# Replacements in a minibinder against a Gluconobacter DUF6876 domain-containing protein

The target was a DUF6876 domain-containing protein from Gluconobacter.

Target sequence: MSFTQSDLQQFTGTATWWRLPTGLLLTDGAKYVAENGGAWIIDLIESHQLNPKVKAEEMQFWTIRKHDDNTATATCTEGGKDGGEPVALTSQKILYTDLPVKEIRLYRVNDGEHVVLMLSTEY

Starting minibinder: MNKELYEKGKELIKKAAEILEKKGYDVELDKSSAYLYEDEDGNIVLAMIVYIDGERYTFRAVVN

The predicted pose of the binder on its target:
């Protein structure tokens, strides 16, 4: 299964929410990524919710960056405090992935009623 | 080579799934969910989502 950055950029909002057994909601774009080689990204993000620094952030900024040697890095940042540069809350190295794009940015947003994982272009 | 370990891990999980299927379980591998990482103990691990009778699990295989 494969996709391009152009395919991801077509997700600018969502028509539907897809509920996982954990209660997390996926947008159309997040679901597309999960169905096309990126299901591990959703699992990785959810596994980091056991980290109190990550869990405390109501809006989490996740970047998955694939490198030329087929390693990748998953990084969660906060949104920047007092106008400063965003601070990395956690980072995880992936030693090999077949991810077909160089970068995916996702937001995990908790508004008190729902927790939604979306592509950054859908925000 | 990390690619060789990645393929080894997927094969190990496939073999585990075949054993479960022979025992009568309905097993489905999400092959697109696979990724390779190093745990805190230095083990190289392949993780993959596996559905067993419709229930979702993460299988992990140490490949080093």
């Amino acid at each position: 299964m494969s996709f391009t950055q152009s395919d991801l950029q077509q997700f600018t909002g969502t028509a539907t929410w897809w509920r996982l057994p954990t209660g997390l909601l996926l947008t159309d774009g997040a679901k597309y990524v999960a169905e096309n080689g990126g299901a591990w990204i959703i699992d990785l993000i959810e596994s980091h919710q056991l980290n109190p620094k990550v869990k405390a952030e109501e809006m989490q900024f996740w970047t998955i960056r694939k490198h030329d040697d087929n390693t990748a890095t998953a990084t969660c940042t906060e949104g920047g405090k007092d106008g400063g540069e965003p601070v990395a809350l956690t980072s995880q190295k992936i030693l090999y992935t077949d991810l077909p794009v160089k970068e995916i940015r996702l937001y995990r947003v908790n508004d008190g009623e729902h927790v939604v994982l979306m592509l950054s272009t859908e925000y | 080579m990390n690619k060789e370990l990645y393929e080894k891990g997927k094969e190990l999980i496939k073999k585990a799934a075949e054993i479960l299927e022979k025992k009568g379980y309905d097993v489905e591998l999400d092959k697109s969910s696979a990724y390779l990482y190093e745990d805190e103990d230095g083990n190289i691990v392949l993780a993959m989502i596996v559905y067993i009778d419709g229930e979702r699990y993460t299988f992990r295989a140490v490949v080093n």

All structures and binding outcomes described here were predicted by computation, and none was measured experimentally.

## Glutamate, alanine and serine in place of Tyr6, Ile49 and Arg56

With these three binder replacements, predicted binding was much weaker. Tyr6, in the first helix, had rested against target Tyr96 and Asp98 and hydrogen-bonded to the latter. On the second and third strands, Ile49 had touched target Asp43 and Arg56 had formed a salt bridge with it. No reliable bound arrangement emerged, and no single replacement could be blamed.

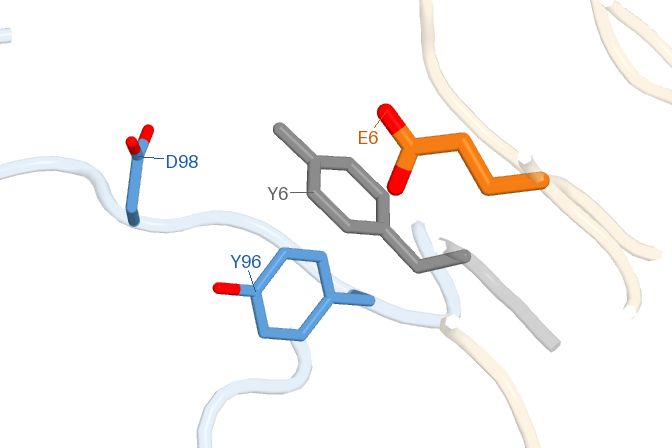
Glutamate (orange) in place of binder Tyr6 (gray), with target Tyr96 and Asp98 (blue). The close-ups each come from a single predicted structure, whose polar contacts are dashed; the text follows the consensus of the predictions, so the two can differ.

## Arginine, lysine and glutamate in place of Glu21, Glu38 and Arg56

This design came out behind in the prediction and could not be placed confidently. Binder Glu21 had made no lasting contact, and Glu38 had only grazed target Leu95. Reversing the charge of binder Arg56 may have turned attraction to target Asp43 into repulsion, although that replacement was not isolated.

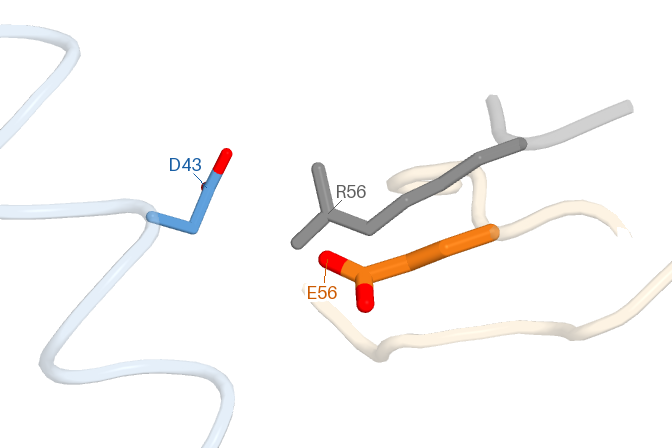
Glutamate in place of binder Arg56, with target Asp43.

## Isoleucine in place of Tyr6

On its own, isoleucine in place of binder Tyr6 was predicted to weaken binding greatly, leaving no dependable complex. Isoleucine lacks both an aromatic ring to lay against target Tyr96 and a hydroxyl to offer target Asp98, which probably explained the loss.

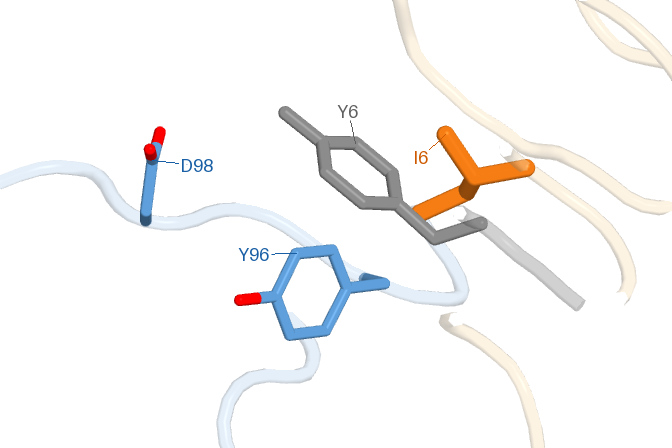
Isoleucine in place of binder Tyr6, with target Tyr96 and Asp98.

## Leucine in place of Tyr6

Leucine at the same binder position gave weaker predicted binding than the running best, again with uncertain placement. Leucine suits helices better than isoleucine, perhaps softening the loss, but hydrophobic bulk apparently could not stand in for tyrosine.

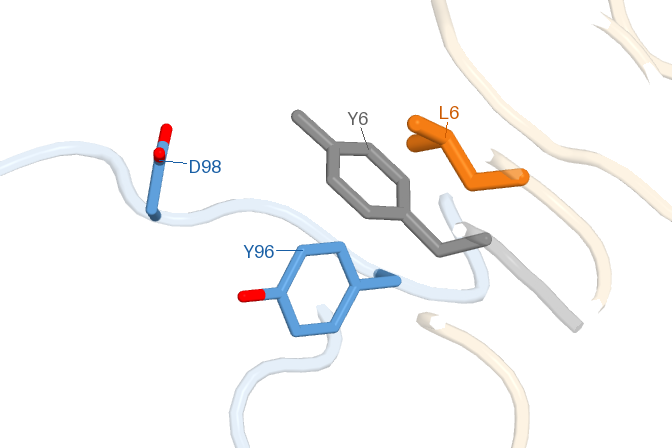
Leucine in place of binder Tyr6, with target Tyr96 and Asp98.

## Tryptophan and arginine in place of Leu36 and Thr58

The pair came out far behind in the prediction. Binder Leu36, on the first strand, had lain against target Leu95 and Tyr96 and shared backbone hydrogen bonds with them, while binder Thr58 had only brushed target Asp43. Either larger side chain might have crowded the interface, but there was no trustworthy structure to show it.

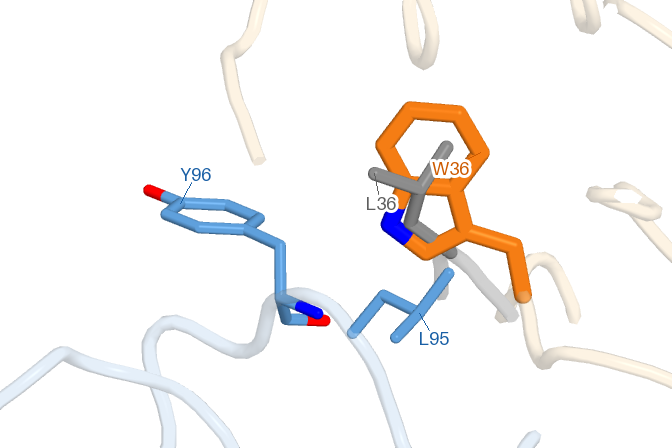
Tryptophan in place of binder Leu36, with target Leu95 and Tyr96.

## Valine in place of both Tyr6 and Leu36

Predicted binding was much weaker with two valines, and the binder's position became uncertain. Both shortened side chains that had met the target loop bearing Leu95, Tyr96 and Asp98. Losing the tyrosine had already proved costly alone, so the effect at binder position 36 remained unknown.

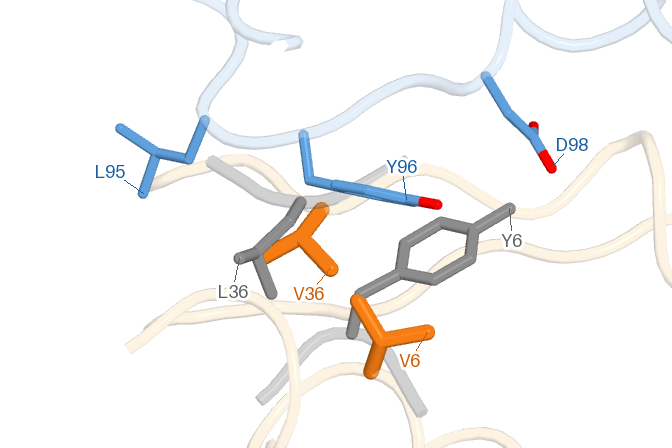
Valines in place of binder Tyr6 and Leu36, with target Leu95, Tyr96 and Asp98.

## Histidine and threonine in place of Tyr6 and Arg56

Together, these binder replacements were predicted to weaken binding. Histidine still lay against target Tyr96 but no longer engaged target Asp98, and threonine gave up the salt bridge to target Asp43. A smaller ring thus seemed to preserve part of the tyrosine's role, though either loss could have mattered.

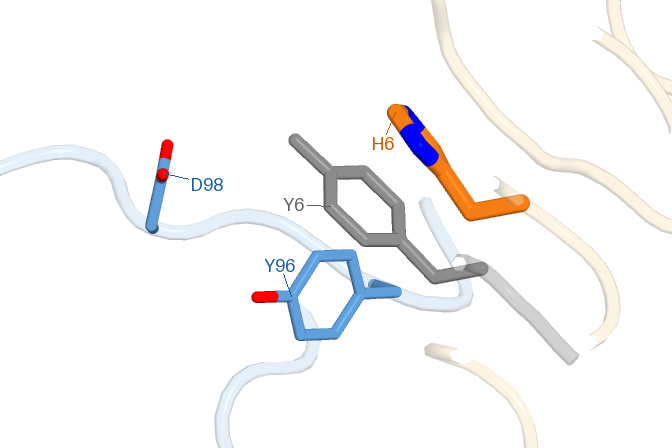
Histidine in place of binder Tyr6, with target Tyr96 and Asp98.

## Valine in place of Ala34

The design with valine in place of binder Ala34, on the first strand, came out behind in the prediction. Both residues only skimmed target Trp40, and binder Ser32 gained a backbone hydrogen bond with target Ala39. The contacts did not explain the result.

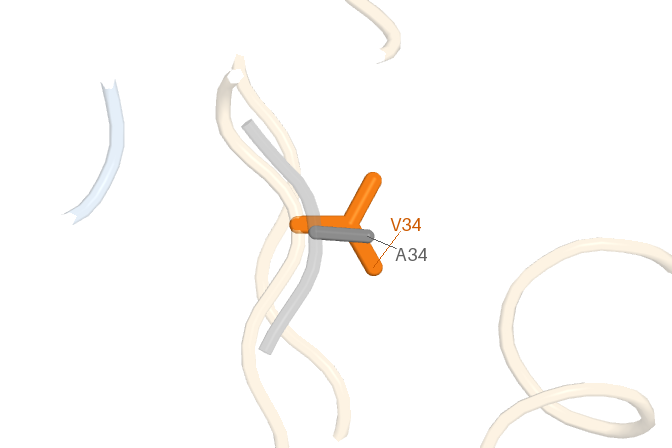
Valine in place of binder Ala34, with no target residue near enough to draw.

## Phenylalanine in place of Ser32

Phenylalanine in place of Ser32, in a binder loop, was predicted to strengthen binding, and this design became the running best. Serine had lightly touched target Ala34 and Gly37 through Trp40, whereas phenylalanine only grazed Gly37. Nearby, binder Lys31 gained packing and a salt bridge with target Glu35, and binder Ser33 settled against target Gly37. Binder Asn2 lost its hydrogen bond to the target Leu95 backbone, and binder Arg56 its salt bridge to target Asp43. The benefit probably came from repositioning the loop, since the ring itself touched so little.

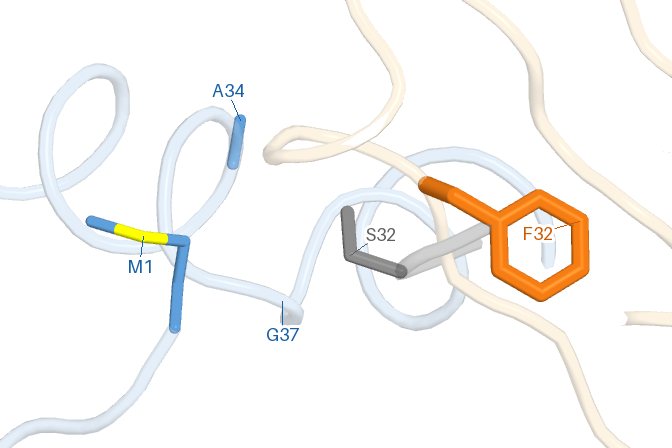
Phenylalanine in place of binder Ser32, with target Met1, Ala34 and Gly37.

## Valine in place of Ile13

Predicted binding was essentially unchanged by this replacement in the binder's first helix. Neither side chain engaged the target consistently, and the running best kept isoleucine.

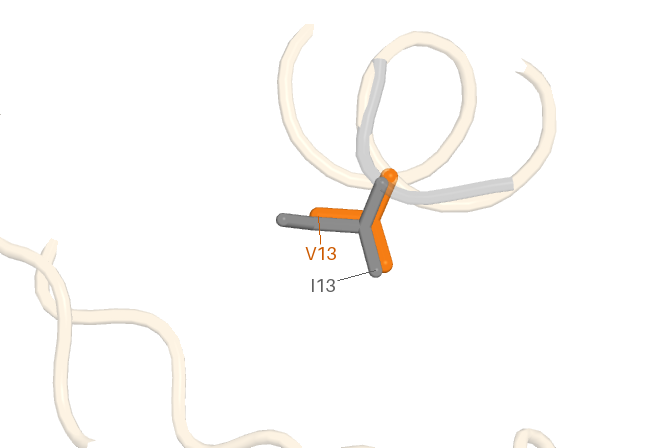
Valine in place of binder Ile13, with no target residue near enough to draw.

## Lysine in place of Glu11 and Ala47, aspartate in place of Glu55

This combination gave weaker predicted binding. None of the original binder residues had held a steady target contact, and of the new ones only Lys47, on the second strand, did, forming a salt bridge with target Asp43. Binder Asn2 and Ser33 gained contacts, but binder Lys31 lost its hold on target Glu35, and binder Tyr6 its packing against target Asp98. Those losses may have outweighed the gains.

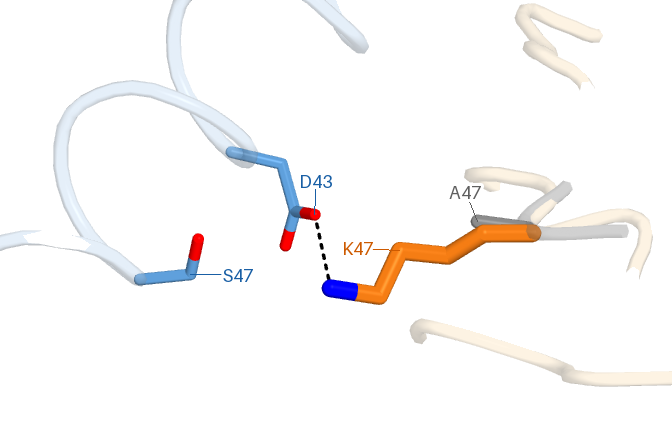
Lysine in place of binder Ala47, with target Asp43 and Ser47.

## Lysine in place of Glu18 and Ala47, proline in place of Arg56

This design came out ahead in the prediction, and all three replacements were carried forward. Binder position 18 had no steady contact before or after, while Lys47 again paired with target Asp43. In the previous running best, binder Arg56 had hydrogen-bonded to the target Ala39 backbone and leaned on target Ile42; proline merely brushed target Leu20. Binder Thr58 and Arg60 lost their packing and salt bridge, respectively, with target Asp43. The contacts offered no clear explanation, and no replacement could be credited alone.

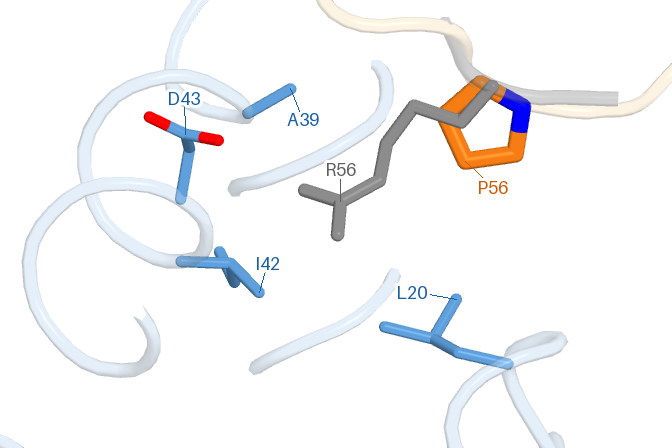
Proline in place of binder Arg56, with target Leu20, Ala39, Ile42 and Asp43.

## Asparagine and alanine in place of Asp41 and Lys47

Predicted binding was stronger with this pair, which entered the running best. Binder loop position 41 made no lasting contact in either form. Restoring Ala47 removed the lysine's salt bridge, but binder Thr58 and Arg60 recovered their contacts with target Asp43. Lysine may have competed with them for that carboxylate, although removing the loop's negative charge could also have helped.

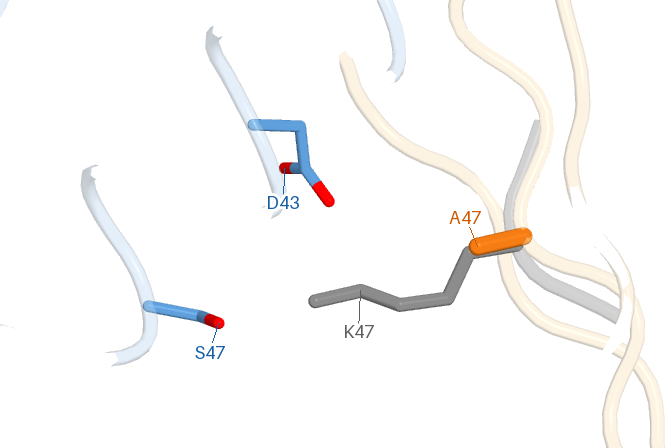
Alanine in place of binder Lys47, with target Asp43 and Ser47.

## Leucine in place of Ile44

Leucine in place of binder Ile44, on the second strand, was predicted to strengthen binding and was retained. Isoleucine had rested against target Leu95, which leucine scarcely reached. Direct contact therefore did not account for the gain; the different branching may have eased the fit of neighbouring residues.

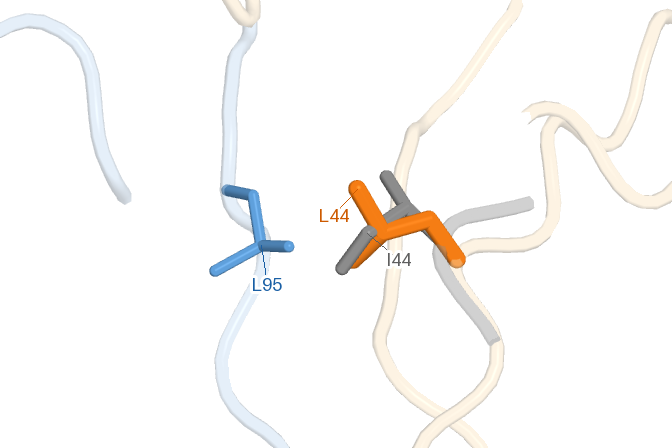
Leucine in place of binder Ile44, with target Leu95.

## Phenylalanine in place of Lys3

With this replacement in the binder's first helix, the design came out behind in the prediction. Both side chains lay against target Tyr96, so the contacts left the difference unexplained. Lysine's charge or flexibility may have suited the site better.

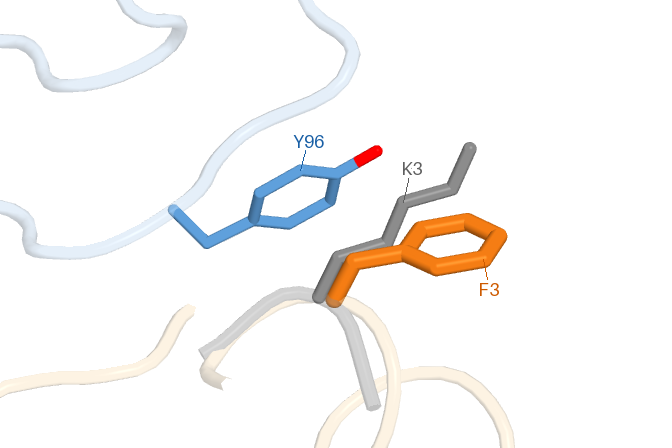
Phenylalanine in place of binder Lys3, with target Tyr96.

## Tryptophan and leucine in place of Tyr35 and Ile49

These strand replacements were predicted to weaken binding greatly. Binder Tyr35 had packed against target Trp40, Asp43, Leu44 and Ile94. Tryptophan exchanged the packing on Asp43 for contact with target Gln92, while keeping the hydrogen bond to Asp43. Leucine, like binder Ile49, met target Ala39, Trp40 and Asp43. Such similar contacts hardly explained so large a loss, which suggested sensitivity to shape at one or both positions.

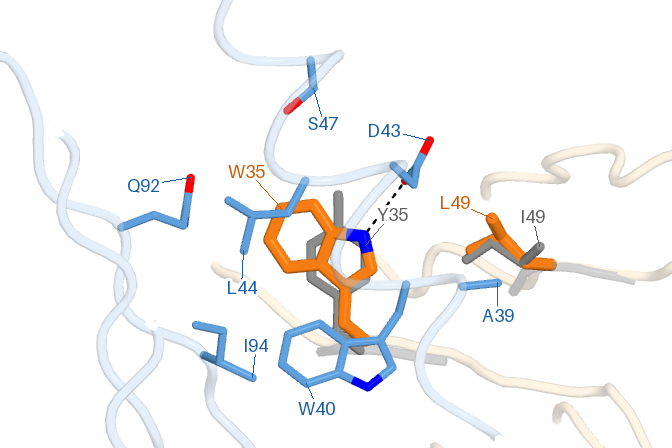
Tryptophan and leucine in place of binder Tyr35 and Ile49, with target Ala39, Trp40, Asp43, Leu44, Ser47, Gln92 and Ile94.

## The overall best design and what the predictions favored

The best design was the one that introduced leucine in place of binder Ile44. It also carried lysine in place of Glu18, phenylalanine in place of Ser32, asparagine in place of Asp41 and proline in place of Arg56. Its predicted binding was much stronger than at the start, and its interface was modelled with confidence.

Final sequence: MNKELYEKGKELIKKAAKILEKKGYDVELDKFSAYLYEDENGNLVLAMIVYIDGEPYTFRAVVN

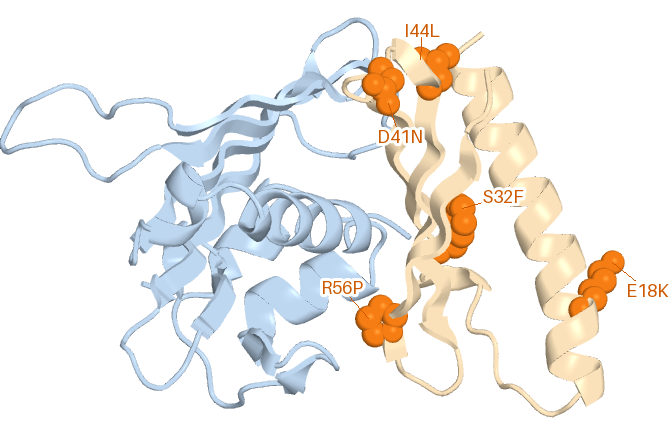
The final complex, with the target pale blue, the binder pale orange and side chains that differ from the start as orange spheres.

At the target loop, the predictions favored a ring with a hydroxyl at binder position 6, where tyrosine met target Tyr96 and Asp98. Binder Lys3 also lay against Tyr96, and binder Leu36 held target Leu95 through packing and backbone hydrogen bonding. Around target Trp40 and Asp43, the favored binder presented aromatic Tyr35 and branched Ile49, with hydrogen bonds from Ser33 and Thr58 and a positive charge from Arg60. Binder Lys31 paired with target Glu35, while binder Glu55 and Pro56 rested on target Pro21 and Leu20, respectively.

Among the binder replacements, only Phe32 and Leu44 were favored in isolation. The predictions argued against aliphatic residues at position 6, valine at 34 and phenylalanine at 3. Less certainly, because these came in combinations, they favored keeping position 47 small and avoiding an acid at 56, tryptophan at 35 or 36, leucine at 49 and arginine at 58.